# Supplementary Note: Sequence Substitutions in a Nanobody Against a Fromanvirus Helix-Turn-Helix Domain

The target was a helix-turn-helix DNA-binding domain protein from Fromanvirus, and the binder was a nanobody.

Target sequence: MKVEKDVYGGWTIEMVWGDDLQGGPVTLTVRPTDPDNPPRGGISQTVLREINFTEAASSVRTVSSLYEGWEETLRSLSESSRLTDDYLTVLSAVYSDFTSKGGKKPLEHLQEITGKSNAAVKSHLWQATRRGLLARSPGRRSGSLTAKGEGILFELKLDK
Starting nanobody sequence: QVQLVESGGGLVQAGGSLRLSCAASRRTSDDAVFAWFRQAPGKEREFVAKIYWDTGRTTYGDSVKGRFTISRDNAEYLVYLQMDSLKPEDTAVYYCAAIILIRERGTRYLQNYWGQGTQVTVSS

Predicted structure:
């Protein structure tokens, strides 16, 4: 269970996650920051609009998810013609992060970063699966790194 | 500056057990992932296990799954690696590592740490 707090306009905003950190919060609480001096007019749509669910979700998952922030590394690794385990792991991490956040057209996303054809990106994801780096759900366009892939990704992060 | 120090390495016969410990020089954020890596002579460094501090969720490398257990002691801020059913192939220098999320006013960032390693030798 994770709790994230933010402060806006005299309000304290508390978001609570259950066991599934990949989804949104299960509880949202908005309270006066100073209980003895609540903002006039109460909670407004302006206050609610300022709640940044995207930032809060990213903050909750940052250390628990090694999958974020690899796009520049992927672009760099894509400049080589070699299909290294590092490249395939980072490709798979960007794929998994994009799809876990509800991204549409993950292959196009990878093409934009890598500069490679649709067929090449499909082939590389398949190679990542064959090398035991990526685990994909049958019939779904999603996946996650295996323990081997997560170890490589974790080590790449540690060496930066 | 945080430093990671491993202990508990040594010589053990095949089939035996050993427990490694990893201590941080000071308590850090509960938003941390701690891990064990190992490197045998002439081989590349290999992921062994990791633990998410806040949830206790664990992940293991295929070669050690079912034999090794990573755990934490929240009161002492320690990470352990219990190694059972040891094989000569487990002989390596074992490294503790961590990635820690630091939250400061208006910013957040990741910091990485490596330990110096502890030798584990499994005799046949």
């Amino acid at each position: 269970m994770k709790v994230e707090k933010d402060v806006y306009g005299g309000w304290t905003i508390e978001m609570v996650w259950g066991d599934d950190l990949q989804g949104g919060p299960v509880t949202l609480t908005v309270r006066p920051t100073d209980p003895d001096n609540p903002p006039r007019g109460g909670i407004s749509q302006t206050v609610l609009r300022e709640i940044n669910f995207t930032e809060a979700a990213s903050s909750v998952r940052t250390v628990s998810s090694l999958y974020e922030g690899w796009e520049e590394t992927l672009r760099s690794l894509s400049e080589s013609s070699r299909l290294t385990d590092d490249y395939l792991t980072v490709l798979s991490a960007v794929y998994s992060d994009f799809t876990s956040k509800g991204g549409k057209k993950p292959l196009e996303h990878l093409q934009e970063i890598t500069g490679k054809s649709n067929a090449a990106v499909k082939s590389h994801l398949w190679q990542a699966t064959r090398r035991g780096l990526l685990a994909r759900s049958p019939g779904r366009r999603s996946g996650s790194l295996t323990a081997k892939g997560e170890g490589i990704l974790f080590e790449l992060k540690l060496d930066k | 500056q945080v430093q990671l120090v491993e202990s508990g390495g040594g010589l053990v016969q095949a089939g035996g057990s050993l427990r490694l410990s990893c201590a941080a020089s000071r308590r850090t954020s509960d938003d941390a992932v701690f891990a064990w890596f190992r490197q045998a002579p002439g081989k590349e460094r290999e992921f062994v296990a990791k633990i998410y501090w806040d949830t206790g969720r664990t992940t293991y490398g295929d070669s050690v799954k079912g034999r090794f257990t990573i755990s934490r002691d929240n009161a002492e801020y320690l990470v352990y690696l219990q190694m059972d059913s040891l094989k000569p192939e487990d002989t390596a220098v074992y490294y503790c590592a961590a990635i820690i999320l630091i939250r400061e006013r208006g910013t957040r960032y990741l910091q990485n740490y490596w330990g110096q390693g502890t030798q584990v030798t499994v005799s046949s």

Residues are numbered sequentially along each chain, not by an antibody scheme. Every structure here was predicted, and every statement about binding was inferred from those predictions; nothing was measured.

In the starting model, the nanobody lay against helical segments of the target. Its Phe37, Ile99 and Trp114 covered a greasy patch around target Phe154 and Leu158, while Arg45 and Lys50 paired with target Glu155, Asp159 and Glu150. CDR1 and CDR2 reached target Lys2, Val63 and Ser64, and CDR3 reached target Ser59 and Thr62. Each mutant below was built on the running best at that point and compared with it.

## 1. Positions 31 and 103

The first mutant carried aspartate 31 to leucine (CDR1) and arginine 103 to tyrosine (CDR3). It was predicted to bind far worse, and the starting design stayed the running best. Asp31 had formed a salt bridge with target Lys2 and touched Val63; Arg103 had paired with target Glu4 and hydrogen-bonded to Ser59. The mutant gave no reliable pose, so its new contacts could not be read. Both substitutions removed a charge, but that alone did not account for so large a drop.

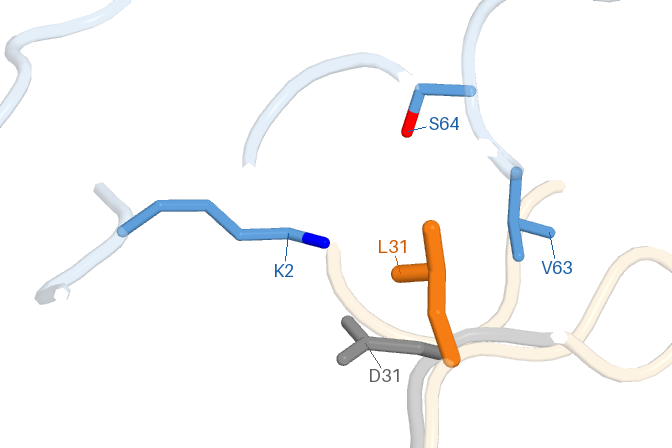
Aspartate 31 to leucine, laid onto the earlier pose, with the old side chain gray, the new one orange and target Lys2, Val63 and Ser64 blue. Here and below, any dashes link polar atoms that lie close in one sampled model; the text follows the consensus of the predictions, so the two can differ.

## 2. Positions 31, 103 and 108

Aspartate 31 to asparagine, arginine 103 to threonine and arginine 108 to lysine were combined. The modelled interaction was essentially unchanged, and the running best was kept. Asn31 exchanged the Lys2 salt bridge for a hydrogen bond to target Ser58, while Thr103 and Lys108 held no lasting contact. The pose moved: Tyr52 gained target Val63 and Trp114 a hydrogen bond to Asp159, but Asp54 lost Lys2 and Leu110 lost Thr62. The gains may have offset the losses.

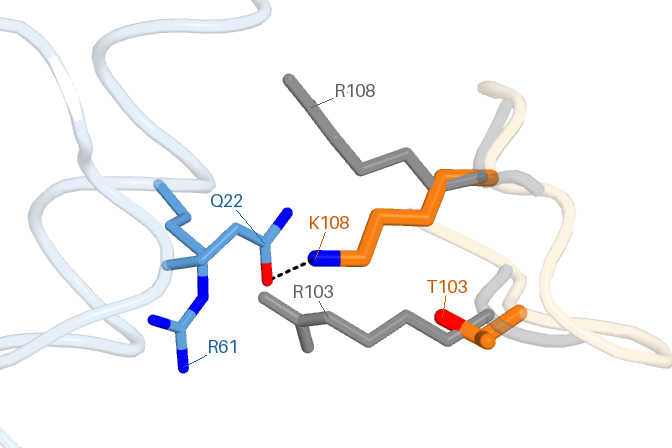
Arginine 108 to lysine and arginine 103 to threonine, with the old binder laid onto the new pose and target Gln22 and Arg61 drawn.

## 3. Positions 31, 99 and 108

This mutant combined aspartate 31 to lysine, isoleucine 99 to glutamate and arginine 108 to tyrosine. By the model it was far less likely to bind, so the running best stood. Ile99 had been buried against target Phe154, Lys157 and Leu158, and Arg108 had rested on Ser59. No dependable pose emerged. A charged glutamate probably suited the greasy Phe154 and Leu158 surface poorly, though the three effects could not be separated.

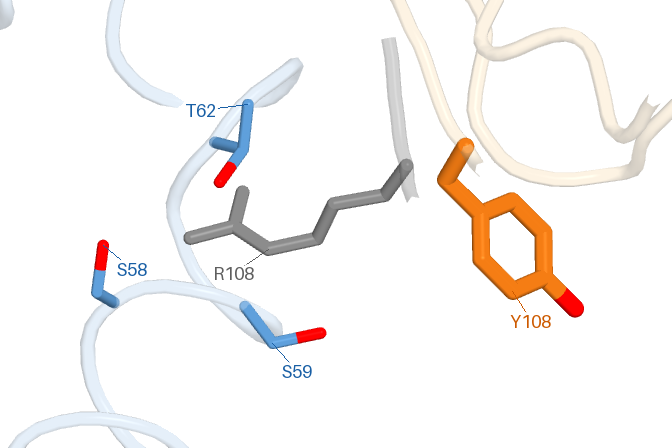
Arginine 108 to tyrosine, laid onto the earlier pose, with target Ser58, Ser59 and Thr62 drawn.

## 4. Positions 54 and 112

Aspartate 54 to glutamate (CDR2) was paired with asparagine 112 to tryptophan (CDR3). Predicted binding was weaker, and the running best did not change. Asp54 had formed a salt bridge with target Lys2. Asn112 had hydrogen-bonded through its side chain to the backbone of target Lys157 and Leu158. The new arrangement was not confidently modelled; tryptophan lacks asparagine's amide group, which may have cost those hydrogen bonds.

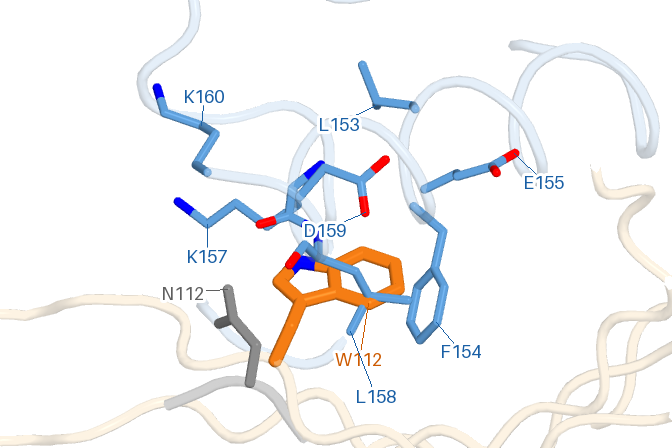
Asparagine 112 to tryptophan, laid onto the earlier pose, with target residues including Phe154, Lys157 and Leu158 drawn.

## 5. Positions 35, 52 and 97

Alanine 35 to proline, tyrosine 52 to tryptophan and alanine 97 to isoleucine were introduced together. The modelled interaction became far weaker, leaving the running best in place. Ala35 had touched target Phe154, Tyr52 had lain on Ser64, and Ala97 had met Leu158. The prediction was too uncertain to show replacements for these contacts. Proline restricts the backbone, which may have disturbed CDR1, but the other two substitutions could also have contributed.

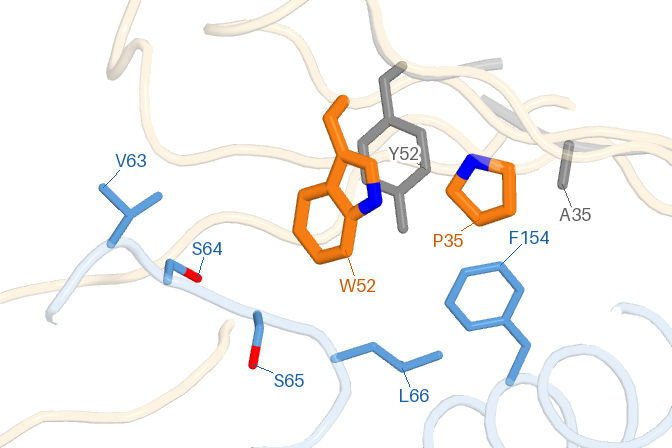
Tyrosine 52 to tryptophan and alanine 35 to proline, with target Val63, Ser64, Ser65, Leu66 and Phe154 drawn.

## 6. Positions 97 and 103

The next mutant held alanine 97 to arginine and arginine 103 to lysine. It was predicted to bind far worse, and the running best was retained. Ala97 was a small residue against target Leu158, whereas Arg103 bonded to Glu4 and Ser59. No trustworthy pose was obtained. Lysine preserved the positive charge at position 103, so the long, charged arginine beside Leu158 was a plausible, though unproven, source of trouble.

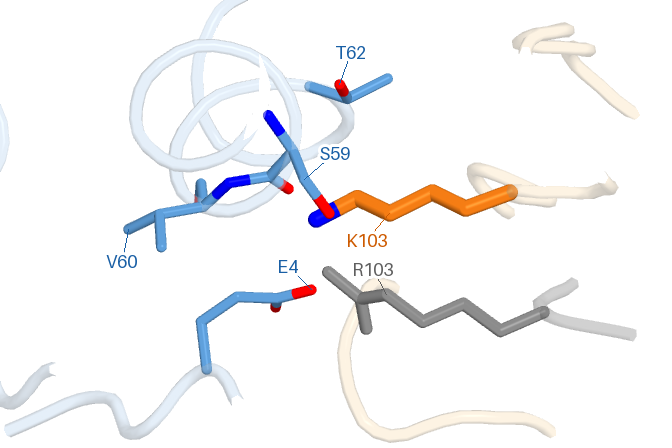
Arginine 103 to lysine, laid onto the earlier pose, with target Glu4, Ser59, Val60 and Thr62 drawn.

## 7. Positions 52 and 54

Tyrosine 52 to histidine and aspartate 54 to glutamate altered two neighbouring parts of CDR2. Binding was far less likely, by the model, and the running best remained. Tyr52 had packed against target Ser64, and Asp54 had paired with Lys2. Glutamate kept the negative charge but was longer, and histidine offered a smaller ring. With no settled pose, the contacts did not explain the size of the loss.

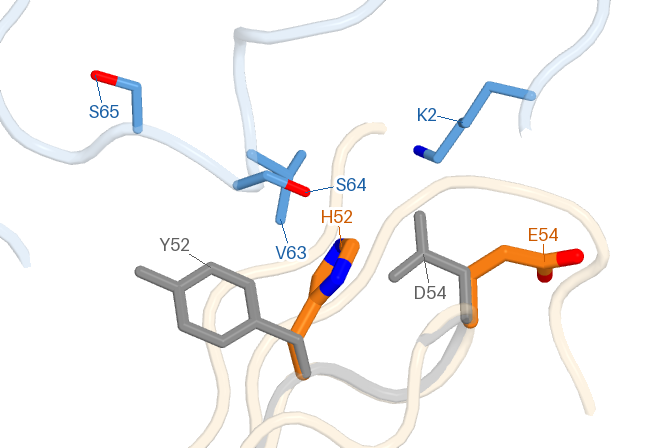
Tyrosine 52 to histidine and aspartate 54 to glutamate, laid onto the earlier pose, with target Lys2, Val63, Ser64 and Ser65 drawn.

## 8. Positions 31, 52 and 112

Aspartate 31 to lysine, tyrosine 52 to arginine and asparagine 112 to alanine made up this mutant. Its predicted binding was far weaker, and the running best was unaltered. The starting side chains had met target Lys2 and Val63, Ser64, and the Lys157–Leu158 backbone, respectively. The mutant's placement was unreliable. One likely factor was charge: Lys31 would have faced target Lys2 with like charge in place of a salt bridge.

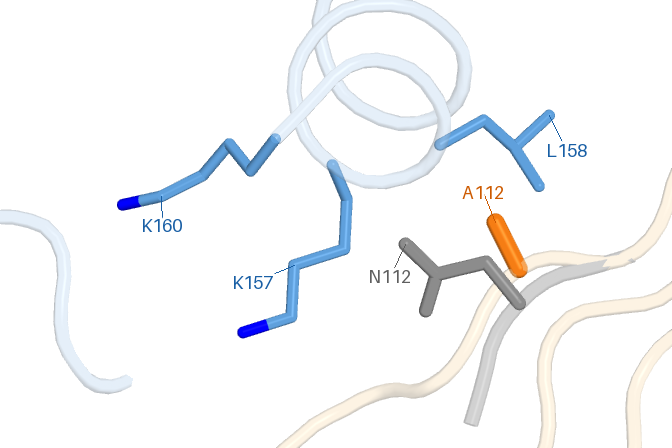
Asparagine 112 to alanine, laid onto the earlier pose, with target Lys157, Leu158 and Lys160 drawn.

## 9. Positions 31 and 59

Here aspartate 31 to glutamate accompanied threonine 59 to serine. The mutant was predicted to bind worse, so the running best was not replaced. Glu31 retained the charge that had paired with target Lys2. Thr59, in CDR2, had rested on target Ala147; serine lacks threonine's methyl group and may have covered it less well. The uncertain pose left that idea untested.

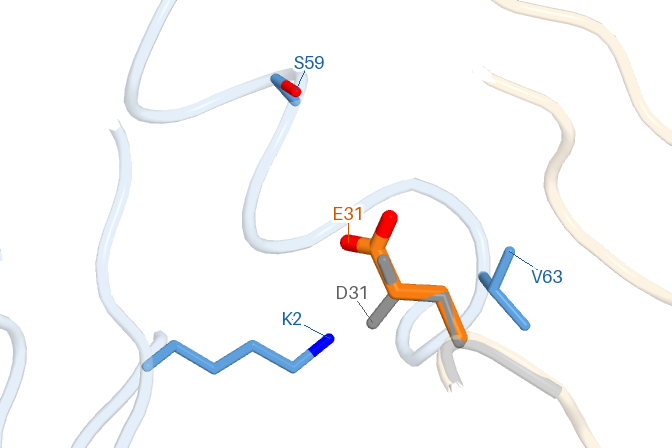
Aspartate 31 to glutamate, laid onto the earlier pose, with target Lys2, Ser59 and Val63 drawn.

## 10. Positions 98 and 99

Alanine 98 to serine and isoleucine 99 to tyrosine changed adjacent CDR3 residues. The modelled interaction weakened greatly, and the running best held. Ala98 had made only marginal contact with target Leu158, but Ile99 had packed on Phe154, Lys157 and Leu158. Tyrosine was bulkier and more polar than isoleucine, which probably suited that site less well. The model offered no firm pose to confirm this.

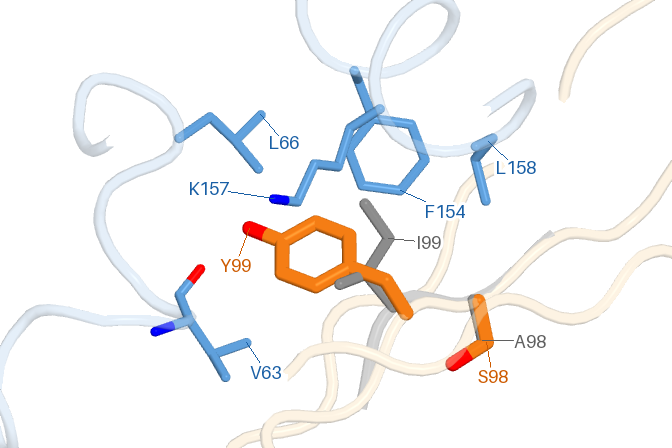
Isoleucine 99 to tyrosine and alanine 98 to serine, laid onto the earlier pose, with target Val63, Leu66, Phe154, Lys157 and Leu158 drawn.

## 11. Positions 108 and 112

Arginine 108 to lysine was joined by asparagine 112 to aspartate. By the model, this mutant was much less likely to bind, and the running best carried on. Arg108 had lain on target Ser59, while Asn112 had bonded to the Lys157 and Leu158 backbone. Aspartate replaced asparagine's amide with a negative charge, a plausible reason for the loss, although no confident contacts were available.

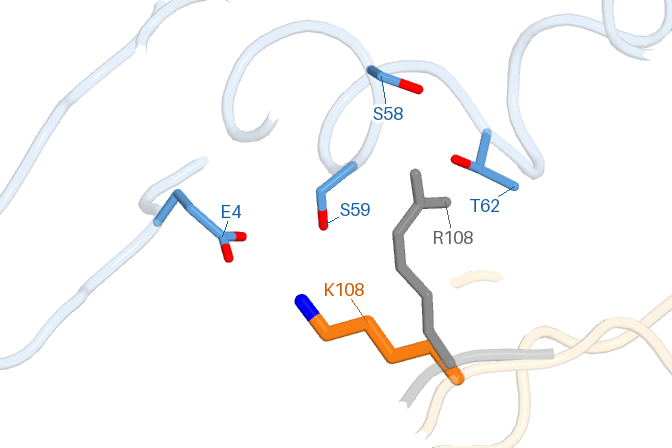
Arginine 108 to lysine, laid onto the earlier pose, with target Glu4, Ser58, Ser59 and Thr62 drawn.

## 12. Positions 52, 100 and 101

Tyrosine 52 to tryptophan, isoleucine 100 to leucine and leucine 101 to tyrosine were tested together. Predicted binding was weaker, and the running best was kept. Tyr52 had contacted target Ser64 and Leu101 had contacted Thr62; Ile100 had no stable target contact. The pose was again poorly defined, and the earlier contacts did not reveal which substitution mattered.

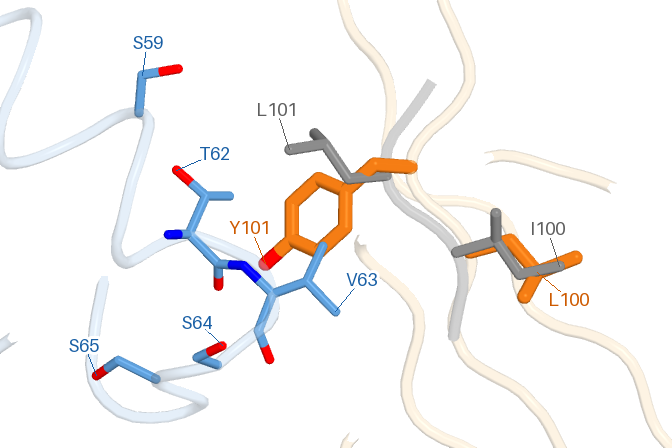
Leucine 101 to tyrosine and isoleucine 100 to leucine, laid onto the earlier pose, with target Ser59, Thr62, Val63, Ser64 and Ser65 drawn.

## 13. Positions 31, 33 and 99

Aspartate 31 to glutamate, valine 33 to isoleucine and isoleucine 99 to leucine formed the next mutant. It was predicted to bind far better and became the running best. Glu31 left Lys2 for a salt bridge with target Arg61 and contact with Ser58. Ile33 kept Phe154 and added Thr62, perhaps because it is larger than valine. Leu99 held the same three target residues as Ile99. In the shifted pose, Lys50 also reached Phe154, Tyr52 hydrogen-bonded to Glu150, and Asp54 exchanged Lys2 for Ser58; Arg45 and Phe47 lost packing on Glu155 and Gly151.

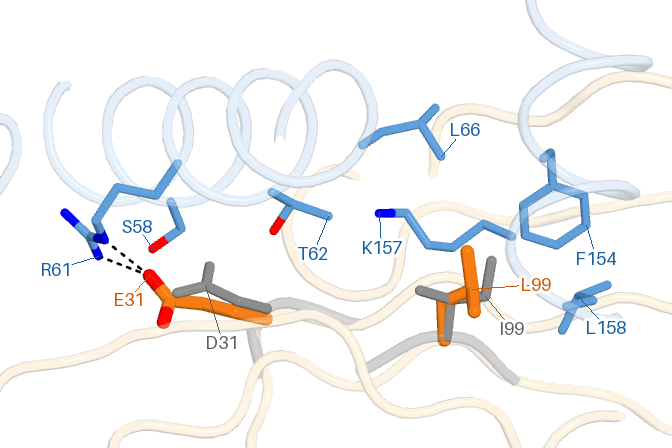
Isoleucine 99 to leucine and aspartate 31 to glutamate, with the old binder laid onto the new pose and target residues including Ser58, Arg61, Phe154 and Leu158 drawn.

## 14. Positions 31, 57 and 99

On that new background came glutamate 31 to aspartate, arginine 57 to lysine and leucine 99 to isoleucine. The modelled interaction weakened, so the running best was unchanged. Asp31 and Asp54 both returned to target Lys2, and Ile99 kept Leu99's contacts. Arg57 had formed a salt bridge with target Glu150, which Lys57 scarcely reached. Losing that pairing may have contributed, despite lysine's matching charge.

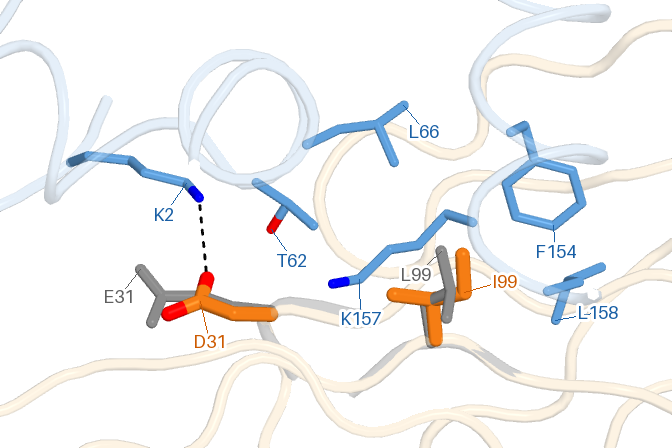
Leucine 99 to isoleucine and glutamate 31 to aspartate, with the old binder laid onto the new pose and target Lys2, Thr62, Leu66, Phe154, Lys157 and Leu158 drawn.

## 15. Positions 30 and 55

Aspartate 30 to arginine (CDR1) and threonine 55 to valine (CDR2) were combined. Predicted binding was stronger, and this mutant became the running best. Neither Asp30 nor Arg30 held a lasting target contact. Val55 kept Thr55's packing on target Glu55 and extended it to Ser59. That extra contact may have helped, but the role of Arg30 was unclear.

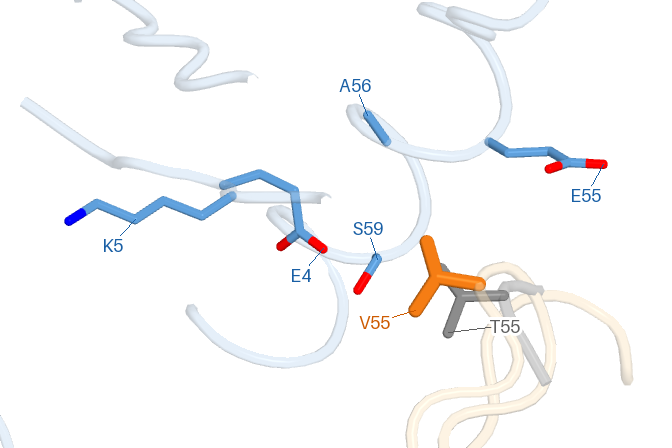
Threonine 55 to valine, with target Glu4, Lys5, Glu55, Ala56 and Ser59 drawn.

## 16. Positions 31, 35 and 103

This mutant brought together glutamate 31 to aspartate, alanine 35 to glycine and arginine 103 to phenylalanine. It was predicted to bind better and became the running best. Asp31 kept the salt bridge with target Arg61 and added contacts with Ser58 and Thr62. Gly35 only grazed Phe154. Arg103 had sat near like-charged Arg61, whereas Phe103 packed on target Gln22; relief of that repulsion was one plausible benefit. Phe47 gained Gly151 and Phe154, and Arg45 regained packing on Glu155, while Asp54, Asn112 and Trp114 each lost a hydrogen bond.

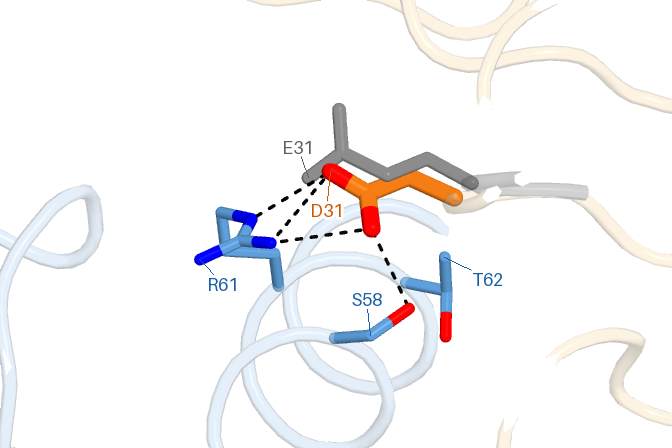
Glutamate 31 to aspartate, with target Ser58, Arg61 and Thr62 drawn.

## 17. Positions 101, 110 and 112

Leucine 101 to aspartate, leucine 110 to tryptophan and asparagine 112 to tryptophan were placed in CDR3. The mutant was predicted to bind far worse, and the running best stayed in force. Leu101 had packed on target Arg61, Leu110 on Ser65 and Leu66, and Asn112 on Leu158, with a hydrogen bond to its backbone. No convincing pose was found. The two bulky tryptophans may have been hard to accommodate.

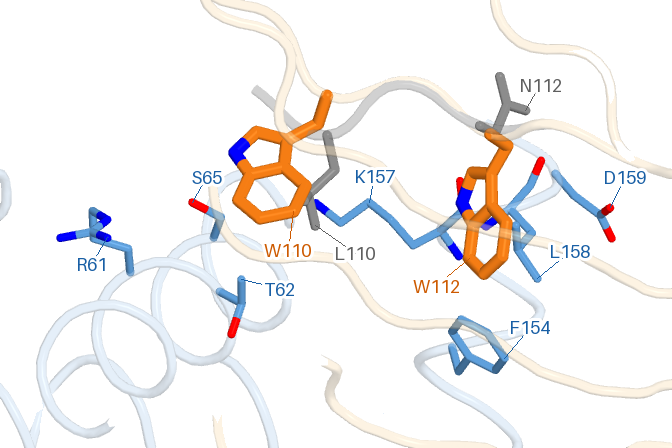
Leucine 110 to tryptophan and asparagine 112 to tryptophan, laid onto the earlier pose, with target residues including Arg61, Ser65, Phe154 and Leu158 drawn.

## Final design and what the target favored

The overall best was the mutant from section 16, predicted to bind far better than the starting design.

Final nanobody sequence: QVQLVESGGGLVQAGGSLRLSCAASRRTSRDAIFGWFRQAPGKEREFVAKIYWDVGRTTYGDSVKGRFTISRDNAEYLVYLQMDSLKPEDTAVYYCAALILIFERGTRYLQNYWGQGTQVTVSS

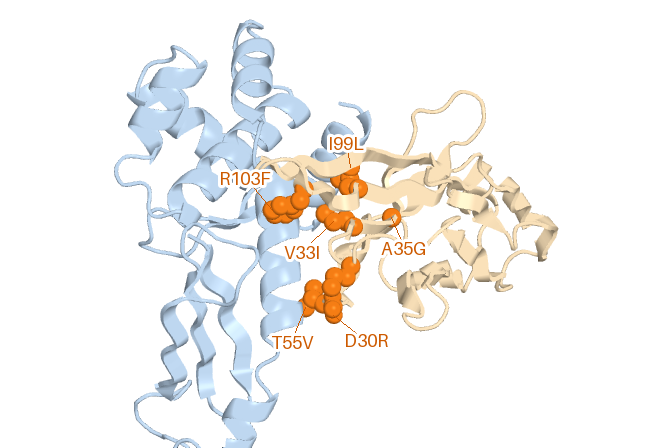
The whole final complex, target pale blue and binder pale orange, with side chains that differ from the start as orange spheres.

Every mutant carried several substitutions, so these lessons describe what the predictions favored, not proven single effects. The target's Phe154–Leu158 patch favored nonpolar side chains: Phe37, Ile33 and Leu99, with small Ala97 alongside. Glutamate or tyrosine at 99, and isoleucine or arginine at 97, appeared only in mutants predicted to be worse.

Around that patch, positive side chains suited the target's acidic residues: Arg45 met Glu155 and Asp159, and Lys50 and Arg57 met Glu150. At position 31, an acid could pair with target Lys2 or Arg61; asparagine was tolerated in one combination, while both lysine mutants fared far worse. Asn112 was best left alone, since mutants with tryptophan, alanine or aspartate there all lost predicted binding. The same caution applied to Tyr52 and Asp54.

At position 103, phenylalanine accompanied an improvement but tyrosine a large loss, so the predictions did not support aromatic residues there in general. Val55 and Gly35 also arrived in improved mutants, though their separate contributions remain unknown.